Engineer: The surface our nanobody covers is a patch of strands and an adjoining loop on Cren protein from Ignisphaera aggregans.

The target sequence: MGLKHKKYIYVARADGYYVKIRVLKSRTDEESRYMVIGPKVREPPLNAQVIREDQLPDKIKTELYTV

The starting binder: EVQLVESGGGLVQAGDSLRLSCTASGRTFSNYYSAWFRQAPGKEREFVSVISWSSGSTDYADSVRGRFSISADSAKNTVYLQMNSLKPEDTAVYYCAVLDRVRFGSMLTRDIYDHWGQGTQVTVSS

Computed backbone of the complex, before any changes:
């Protein structure tokens, strides 16, 4: 079962960059619900959703800083 | 505190142009985004256009893309909406809005904006 629309959002990092991630709503495990895509950008698209990194599992928060 | 005053609305005929202005007072824009929304009778307030003050990036609702143009003048603390090829379905109260803090959410969403003007009426007759 594939999603009809992939959901991409951006996460604001503490260093002022934003990172594109993919949300996989069908995944039951919270750590597998997110895929870090990148690259980091200074300003995401204006129509994009931006969230705080506090809303993410610790493993994903660590991955945000590898890109 | 930021106060926003829209102007430039009026009654025009289909095919005409209008230019709306939104002037901020109180403090200089250190904010990063200004937007226009509109509300037709019996409808929800809907996104029209947004500009990033820092990058100059813009976005538009599909219904106005190619006809409307947003711009900003930092010297005058003013944002403009140039509305060309107006249609009766553009009839609405037009509101300017500002986000002057760190961005979270989508810029197309009315709830993200901190400050709103009182609105200016645009009426397009057929």
């Amino acid at each position: 079962m594939g999603l009809k629309h992939k959901k991409y959002i951006y996460v604001a990092r503490a260093d002022g960059y934003y990172v594109k991630i993919r949300v996989l709503k069908s995944r039951t495990d919270e750590e597998s619900r997110y895929m870090v895509i990148g690259p980091k950008v200074r300003e995401p698209p204006l129509n994009a959703q931006v969230i705080r990194e506090d809303q993410l599992p610790d493993k994903i928060k660590t991955e945000l800083y590898t890109v | 505190e930021v106060q926003l005053v829209e102007s430039g609305g009026g009654l025009v005929q289909a095919g005409d142009s209008l230019r709306l202005s939104c002037t901020a007072s109180g403090r200089t824009f250190s904010n990063y985004y200004s937007a226009w929304f509109r509300q037709a009778p019996g409808k929800e307030r809907e996104f029209v256009s947004v500009i990033s003050w820092s990058s100059g990036s813009t976005d538009y609702a599909d219904s106005v893309r190619g006809r409307f143009s947003i711009s900003a003048d930092s010297a005058k603390n003013t944002v403009y909406l140039q509305m060309n090829s107006l249609k009766p379905e553009d009839t609405a109260v037009y509101y300017c809005a500002v986000l002057d803090r760190v961005r979270f959410g989508s810029m197309l969403t009315r709830d993200i904006y901190d400050h709103w003007g009182q609105g200016t009426q645009v009426t397009v007759s057929s």

How do they meet?

Analyst: Nothing here has been made or assayed; structures and outcomes alike are predictions. Numbering is sequential along each chain, not an antibody scheme. Binder Tyr33, Ser52 and Ser55 hydrogen-bond to target Glu43, several side chains surround target Leu46, and CDR3 lies along the strand carrying target Val50.

Engineer: For binding, is p.Tyr33Arg/p.Phe104Asp/p.Gly105Leu/p.Leu108His an upgrade or a downgrade?

Analyst: A large predicted downgrade. In the baseline, our best design so far, Phe104 rests against target Ala12, Ile51 and Arg52, and Gly105 pairs its backbone with target Val50. The variant cannot be placed reliably, so no single mutation takes the blame.

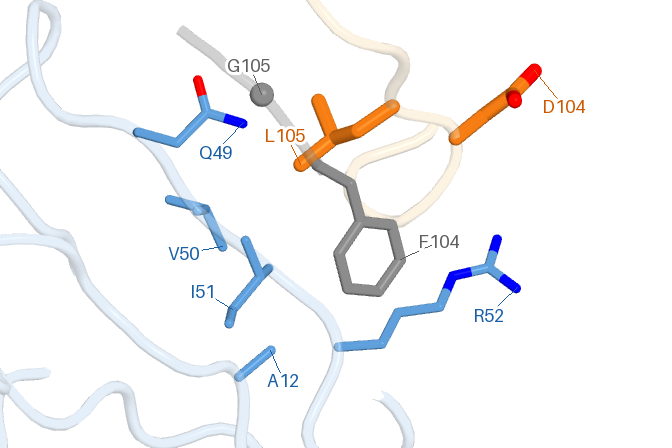
Mutations p.Phe104Asp/p.Gly105Leu laid onto the baseline pose, with old side chains gray, new ones orange, and target residues, including Val50 and Arg52, blue. The close-ups each come from a single predicted structure, whose polar contacts are dashed; the text follows the consensus of the predictions, so the two can differ.

Engineer: Is p.Tyr33Ala/p.Ser55Asn/p.Arg103Val/p.Ser106Met an upgrade over the baseline?

Analyst: No, it's a steep computed downgrade. All four original residues hydrogen-bond to the target, Tyr33 and Ser55 to its Glu43. Disturbing them together may cost too much, though no dependable pose shows what remains.

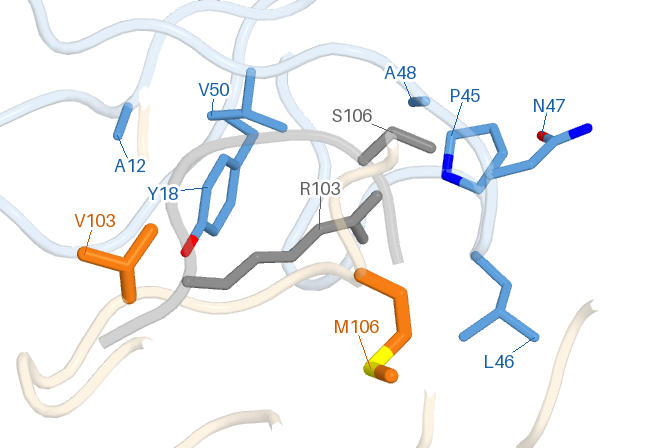
Mutations p.Arg103Val/p.Ser106Met with target Leu46, Asn47 and Val50.

Engineer: What would you expect from p.Ser52Glu/p.Ser57Gly/p.Arg103Lys/p.Phe104Ser?

Analyst: Expect much weaker binding. Binder Ser52 hydrogen-bonds to target Glu43, which a glutamate could repel instead. That is only an inference, with the placement uncertain and three other mutations present.

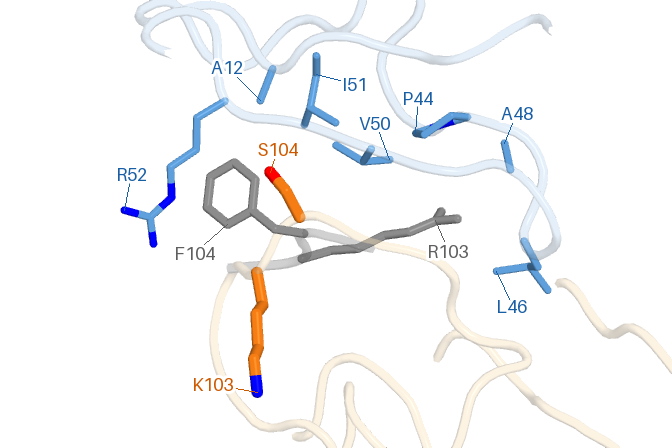
Mutations p.Arg103Lys/p.Phe104Ser laid onto the baseline pose, with target Leu46, Val50 and Arg52.

Engineer: Does p.Tyr33His/p.Phe104Tyr/p.Gly105Lys/p.Met107Arg improve binding, or is it a liability?

Analyst: It's a serious predicted liability. Binder Gly105 and Met107 make backbone hydrogen bonds to target Val50 and Leu46, respectively. Long, charged replacements may suit those nonpolar neighbours poorly, but the new contacts are unresolved.

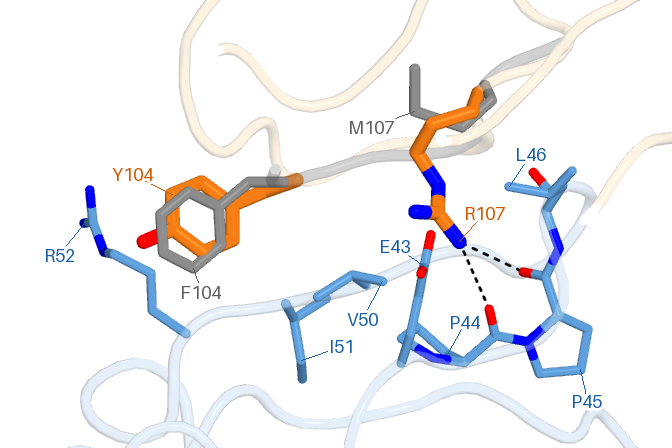
Mutations p.Phe104Tyr/p.Met107Arg with target Leu46, Ile51 and Arg52.

Engineer: With p.Arg103Val alone, does the binder become less sticky?

Analyst: No, it's predicted to become stickier, and this is the new baseline. Arginine hydrogen-bonds to the target loop's backbone. Valine instead nestles against target Tyr18, Pro44 and Val50, with its backbone bonding to Tyr18. Binder Ser54 gains a hydrogen bond to target Glu43, while Met107 loses its backbone bond. Covering that nonpolar patch apparently outweighs the losses.

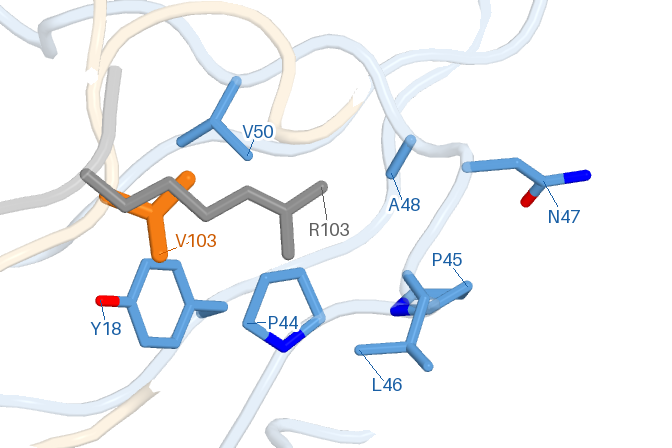
Mutation p.Arg103Val with target Tyr18, Pro44 and Val50.

Engineer: Judge p.Tyr33Asn/p.Val50Ile/p.Ser57Thr/p.Thr58Gly: does binding drop?

Analyst: Yes, modelled binding drops sharply. Binder Tyr33, Val50 and Ser57 cradle target Leu46, which Thr58 only grazes. Reshaping that cradle may spoil the fit, and no convincing arrangement emerges.

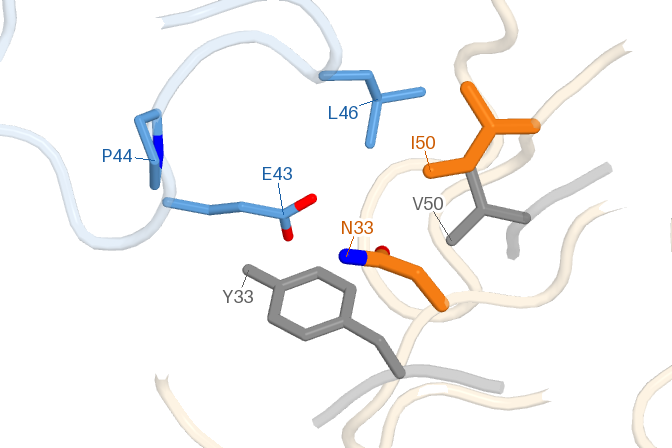
Mutations p.Tyr33Asn/p.Val50Ile with target Glu43, Pro44 and Leu46.

Engineer: Is p.Ser55Arg/p.Thr58Met/p.Phe104Asp/p.Met107Trp an upgrade or a downgrade?

Analyst: A major predicted downgrade. This step removes a hydroxyl bonded to target Glu43 and a ring against target Ile51, and enlarges a side chain beside target Leu46. Without a trustworthy pose, any could be responsible.

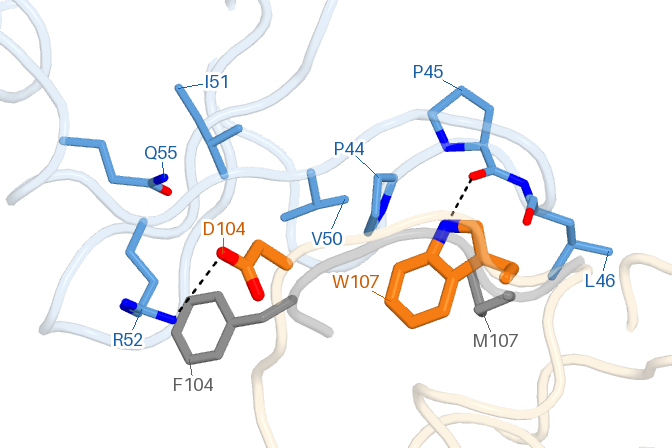
Mutations p.Phe104Asp/p.Met107Trp with target Leu46, Ile51 and Arg52.

Engineer: Is p.Ser52Trp/p.Asp59Val/p.Ser106Asn/p.Leu108Phe an upgrade over the baseline?

Analyst: No, the prediction is a large downgrade. Tryptophan may crowd the spot where the binder's small Ser52 bonds to target Glu43. Packing on target Leu46 and Asn47 could change too, but the new geometry is unclear.

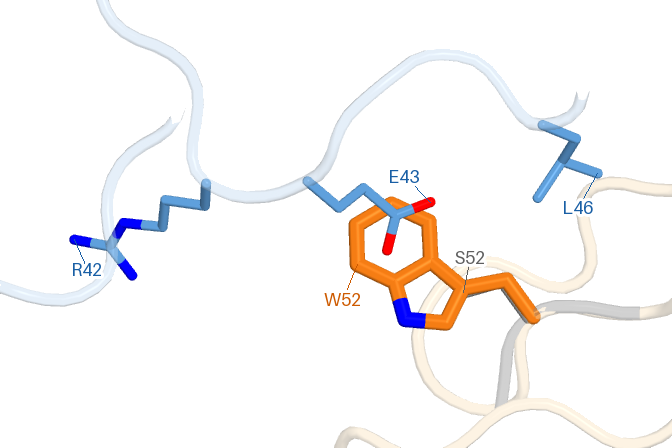
Mutation p.Ser52Trp laid onto the baseline pose, with target Arg42, Glu43 and Leu46.

Engineer: What would you expect from p.Ser54Phe/p.Asp59Leu/p.Phe104Arg/p.Ser106Thr?

Analyst: Expect stronger binding, probably, and all four join the baseline. Binder position 54 trades its hydrogen bond for packing against target Arg42 and Glu43. Leu59 keeps target Leu46 and reaches Asn47, which binder Leu108 lets go, while Thr106 stays marginal. Arg104 gives up the ring's packing and sits near the like-charged target Arg52. Gains at 54 and 59 may offset that, but this step doesn't separate them.

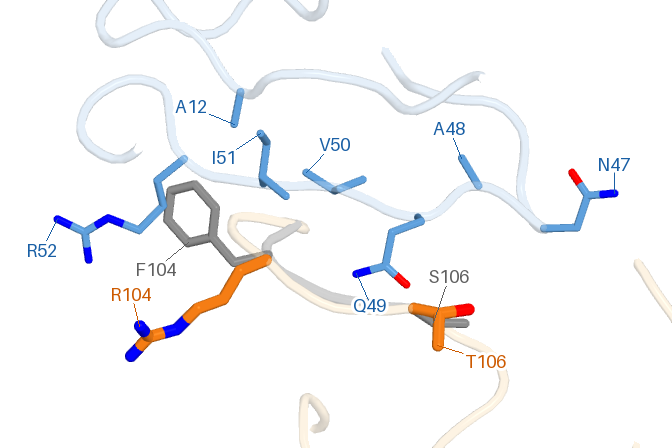
Mutations p.Phe104Arg/p.Ser106Thr with target Asn47, Gln49 and Arg52.

Engineer: Does p.Ser34Thr/p.Leu59Phe/p.Val102Ile/p.Val103Lys improve binding, or is it a liability?

Analyst: It improves predicted binding and becomes the baseline. CDR3 appears to have shifted before this step, so binder Val102, rather than Val103, bonds through its backbone to target Tyr18. Ile102 keeps that bond and extends the packing from target Val50 to Tyr18 and Pro44. Position 103 is peripheral before and after, perhaps why lysine is tolerated.

Phe59 keeps leucine's partners, and position 34 still makes no steady contact. Binder Tyr33 adds packing on target Glu43, Leu108 regains target Asn47, and Arg101 loses a bond to the backbone of target Arg13. Fuller packing plausibly helps, but the credit belongs to the set.

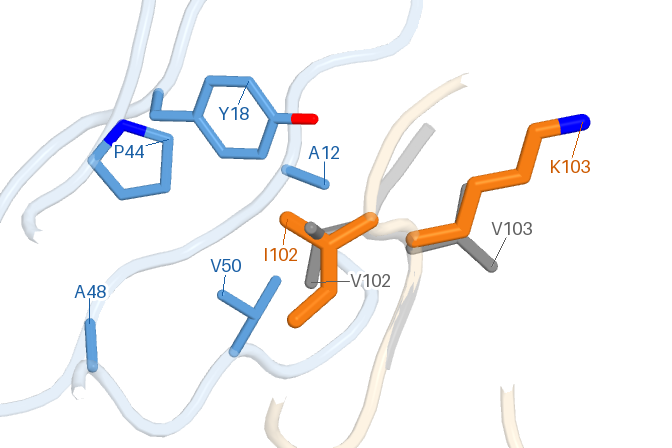
Mutations p.Val102Ile/p.Val103Lys with target Tyr18, Pro44 and Val50.

Engineer: With p.Ser57Ala, does the binder become less sticky?

Analyst: No, it's predicted to be about equally sticky, so Ser57 stays. Both side chains touch target Leu46, suggesting the hydroxyl adds little.

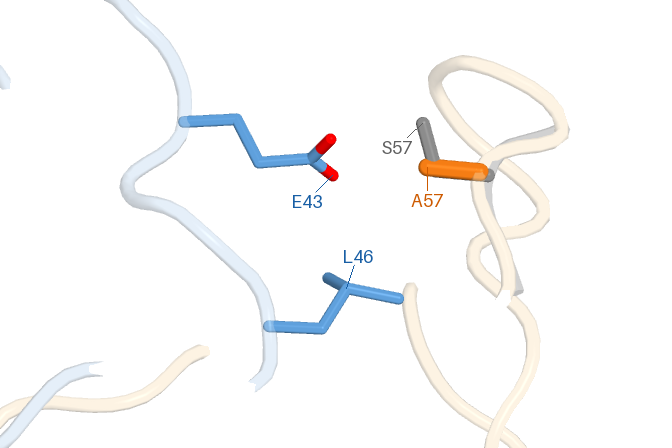
Mutation p.Ser57Ala with target Glu43 and Leu46.

Engineer: Judge p.Ser55His: does binding drop?

Analyst: Yes, computed binding drops a long way. Histidine leans on target Glu43 without serine's hydrogen bond, and binder Phe54 loses its hold on target Arg42 and Glu43. Binder Arg101 recovers its bond to target Arg13, evidently too little compensation. A small hydroxyl seems to fit best here.

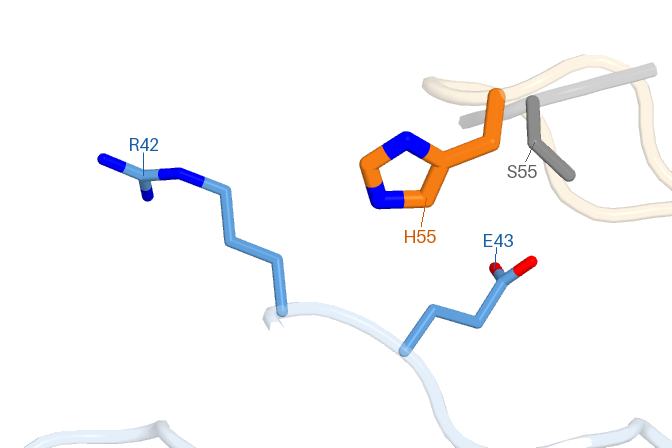
Mutation p.Ser55His with target Arg42 and Glu43.

Engineer: Is p.Tyr33Phe/p.Thr58Val/p.Arg101Gly/p.Gly105Pro an upgrade or a downgrade?

Analyst: A severe predicted downgrade. No reliable pose results, but chemistry suggests reasons. Phenylalanine lacks the hydroxyl that bonds to target Glu43, glycine lacks arginine's reach toward target Gly16 and Tyr18, and proline has no backbone NH to offer target Val50.

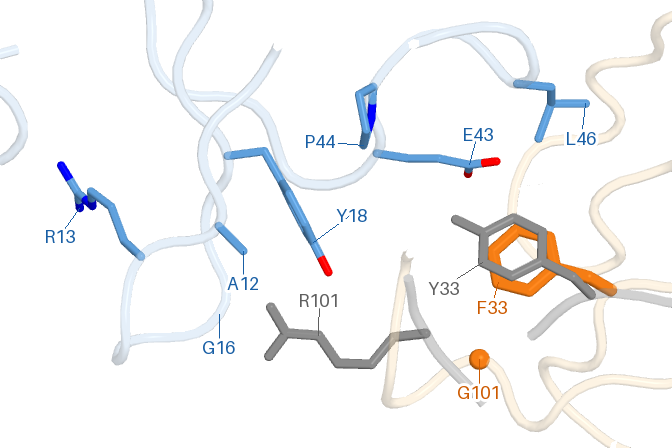
Mutations p.Tyr33Phe/p.Arg101Gly with target Gly16, Tyr18 and Glu43.

Engineer: Is p.Ser57Gln an upgrade over the baseline?

Analyst: No, it's a predicted sideways move and isn't kept. Glutamine meets target Leu46 as serine and alanine do, so this position seems tolerant.

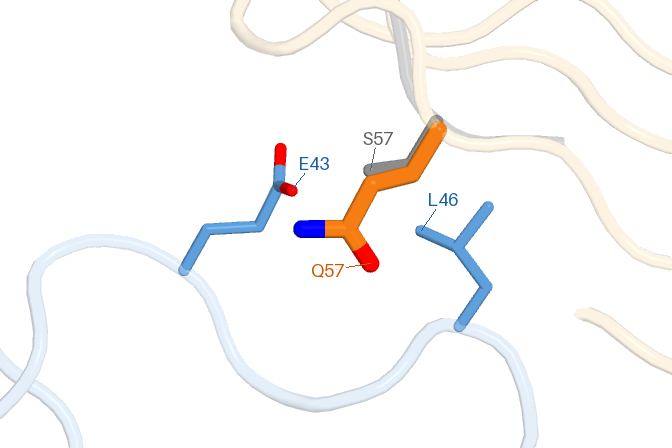
Mutation p.Ser57Gln with target Glu43 and Leu46.

Engineer: What would you expect from p.Tyr33Trp/p.Ser52Arg/p.Thr58Ser/p.Thr106Asn?

Analyst: Expect far weaker binding. The two threonines only skim the target, whereas Tyr33 and Ser52 hydrogen-bond to its Glu43. The variant's placement is uncertain, but added bulk there may outweigh arginine's complementary charge.

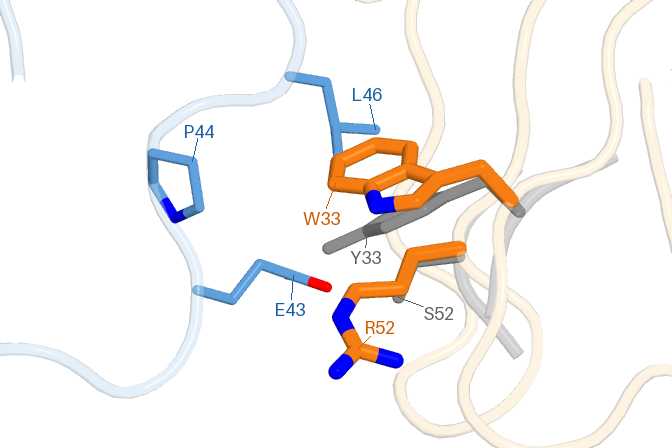
Mutations p.Tyr33Trp/p.Ser52Arg laid onto the baseline pose, with target Glu43, Pro44 and Leu46.

Engineer: Does p.Ser52Gly improve binding, or is it a liability?

Analyst: It's a large computed liability. Glycine removes the hydroxyl bonded to target Glu43 and may loosen CDR2. This mutation alone leaves no credible pose, suggesting that the serine itself matters and smallness is not enough.

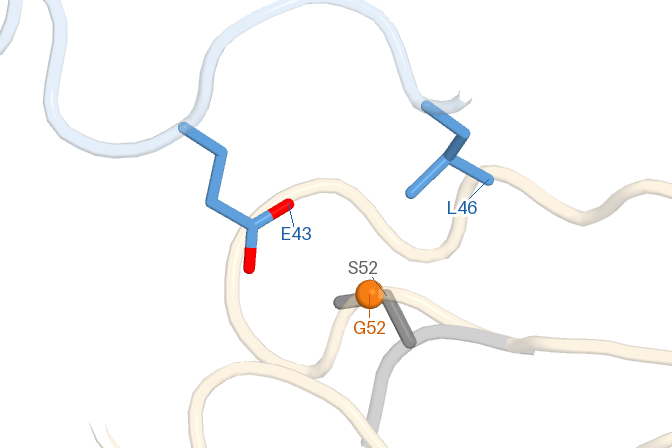
Mutation p.Ser52Gly with target Glu43 and Leu46.

Engineer: With p.Lys103Ile, does the binder become less sticky?

Analyst: No, modelled stickiness is about the same, so Lys103 stays. Either residue merely brushes target Ala12 and Val50 through Arg52. Binder Arg101 loses its packing on target Gly16, at no apparent cost.

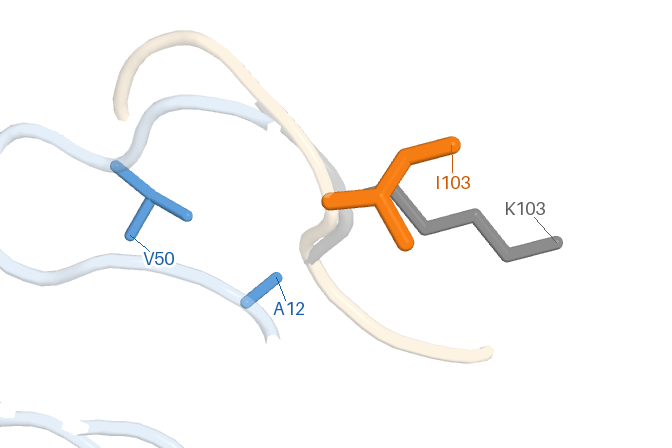
Mutation p.Lys103Ile with target Ala12 and Val50.

Engineer: Which design is best overall?

Analyst: The one carrying p.Ser34Thr/p.Ser54Phe/p.Asp59Phe/p.Val102Ile/p.Arg103Lys/p.Phe104Arg/p.Ser106Thr. It is predicted to bind far better than the start, with a confidently modelled interface.

Its sequence: EVQLVESGGGLVQAGDSLRLSCTASGRTFSNYYTAWFRQAPGKEREFVSVISWFSGSTFYADSVRGRFSISADSAKNTVYLQMNSLKPEDTAVYYCAVLDRIKRGTMLTRDIYDHWGQGTQVTVSS

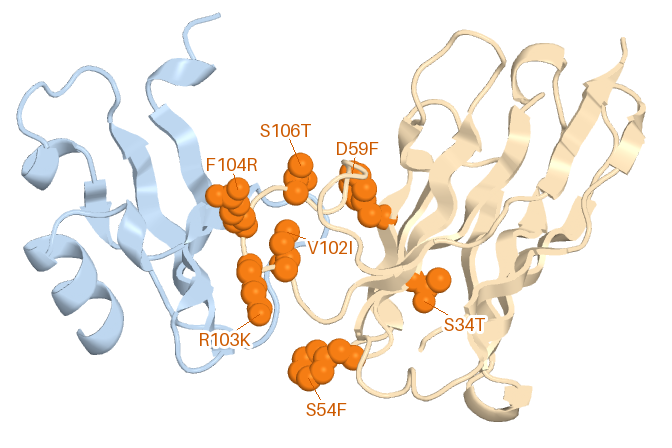
The whole final complex, with the target pale blue, the binder pale orange and side chains that differ from the start as orange spheres.

Engineer: What does this target want from a binder?

Analyst: The predictions favor hydroxyls around target Glu43, from binder Tyr33, Ser52 and Ser55, with single mutations supporting the two serines. They favor a largely nonpolar cradle for target Leu46, from binder Tyr33, Val50, Phe59 and Met107, flanked by Phe54 on target Arg42 and Leu108 on target Asn47.

In CDR3, they favor a branched nonpolar residue, here Ile102, against target Tyr18, Pro44 and Val50. The best design also has Arg101 bonding to target Tyr18 and Gly105 pairing with the target strand, and its positions 57 and 103 allow some variety.

They argue against glycine at binder 52 or histidine at 55 and, less certainly because those mutations come in groups, against bulk at 52 or replacing Tyr33 or Gly105.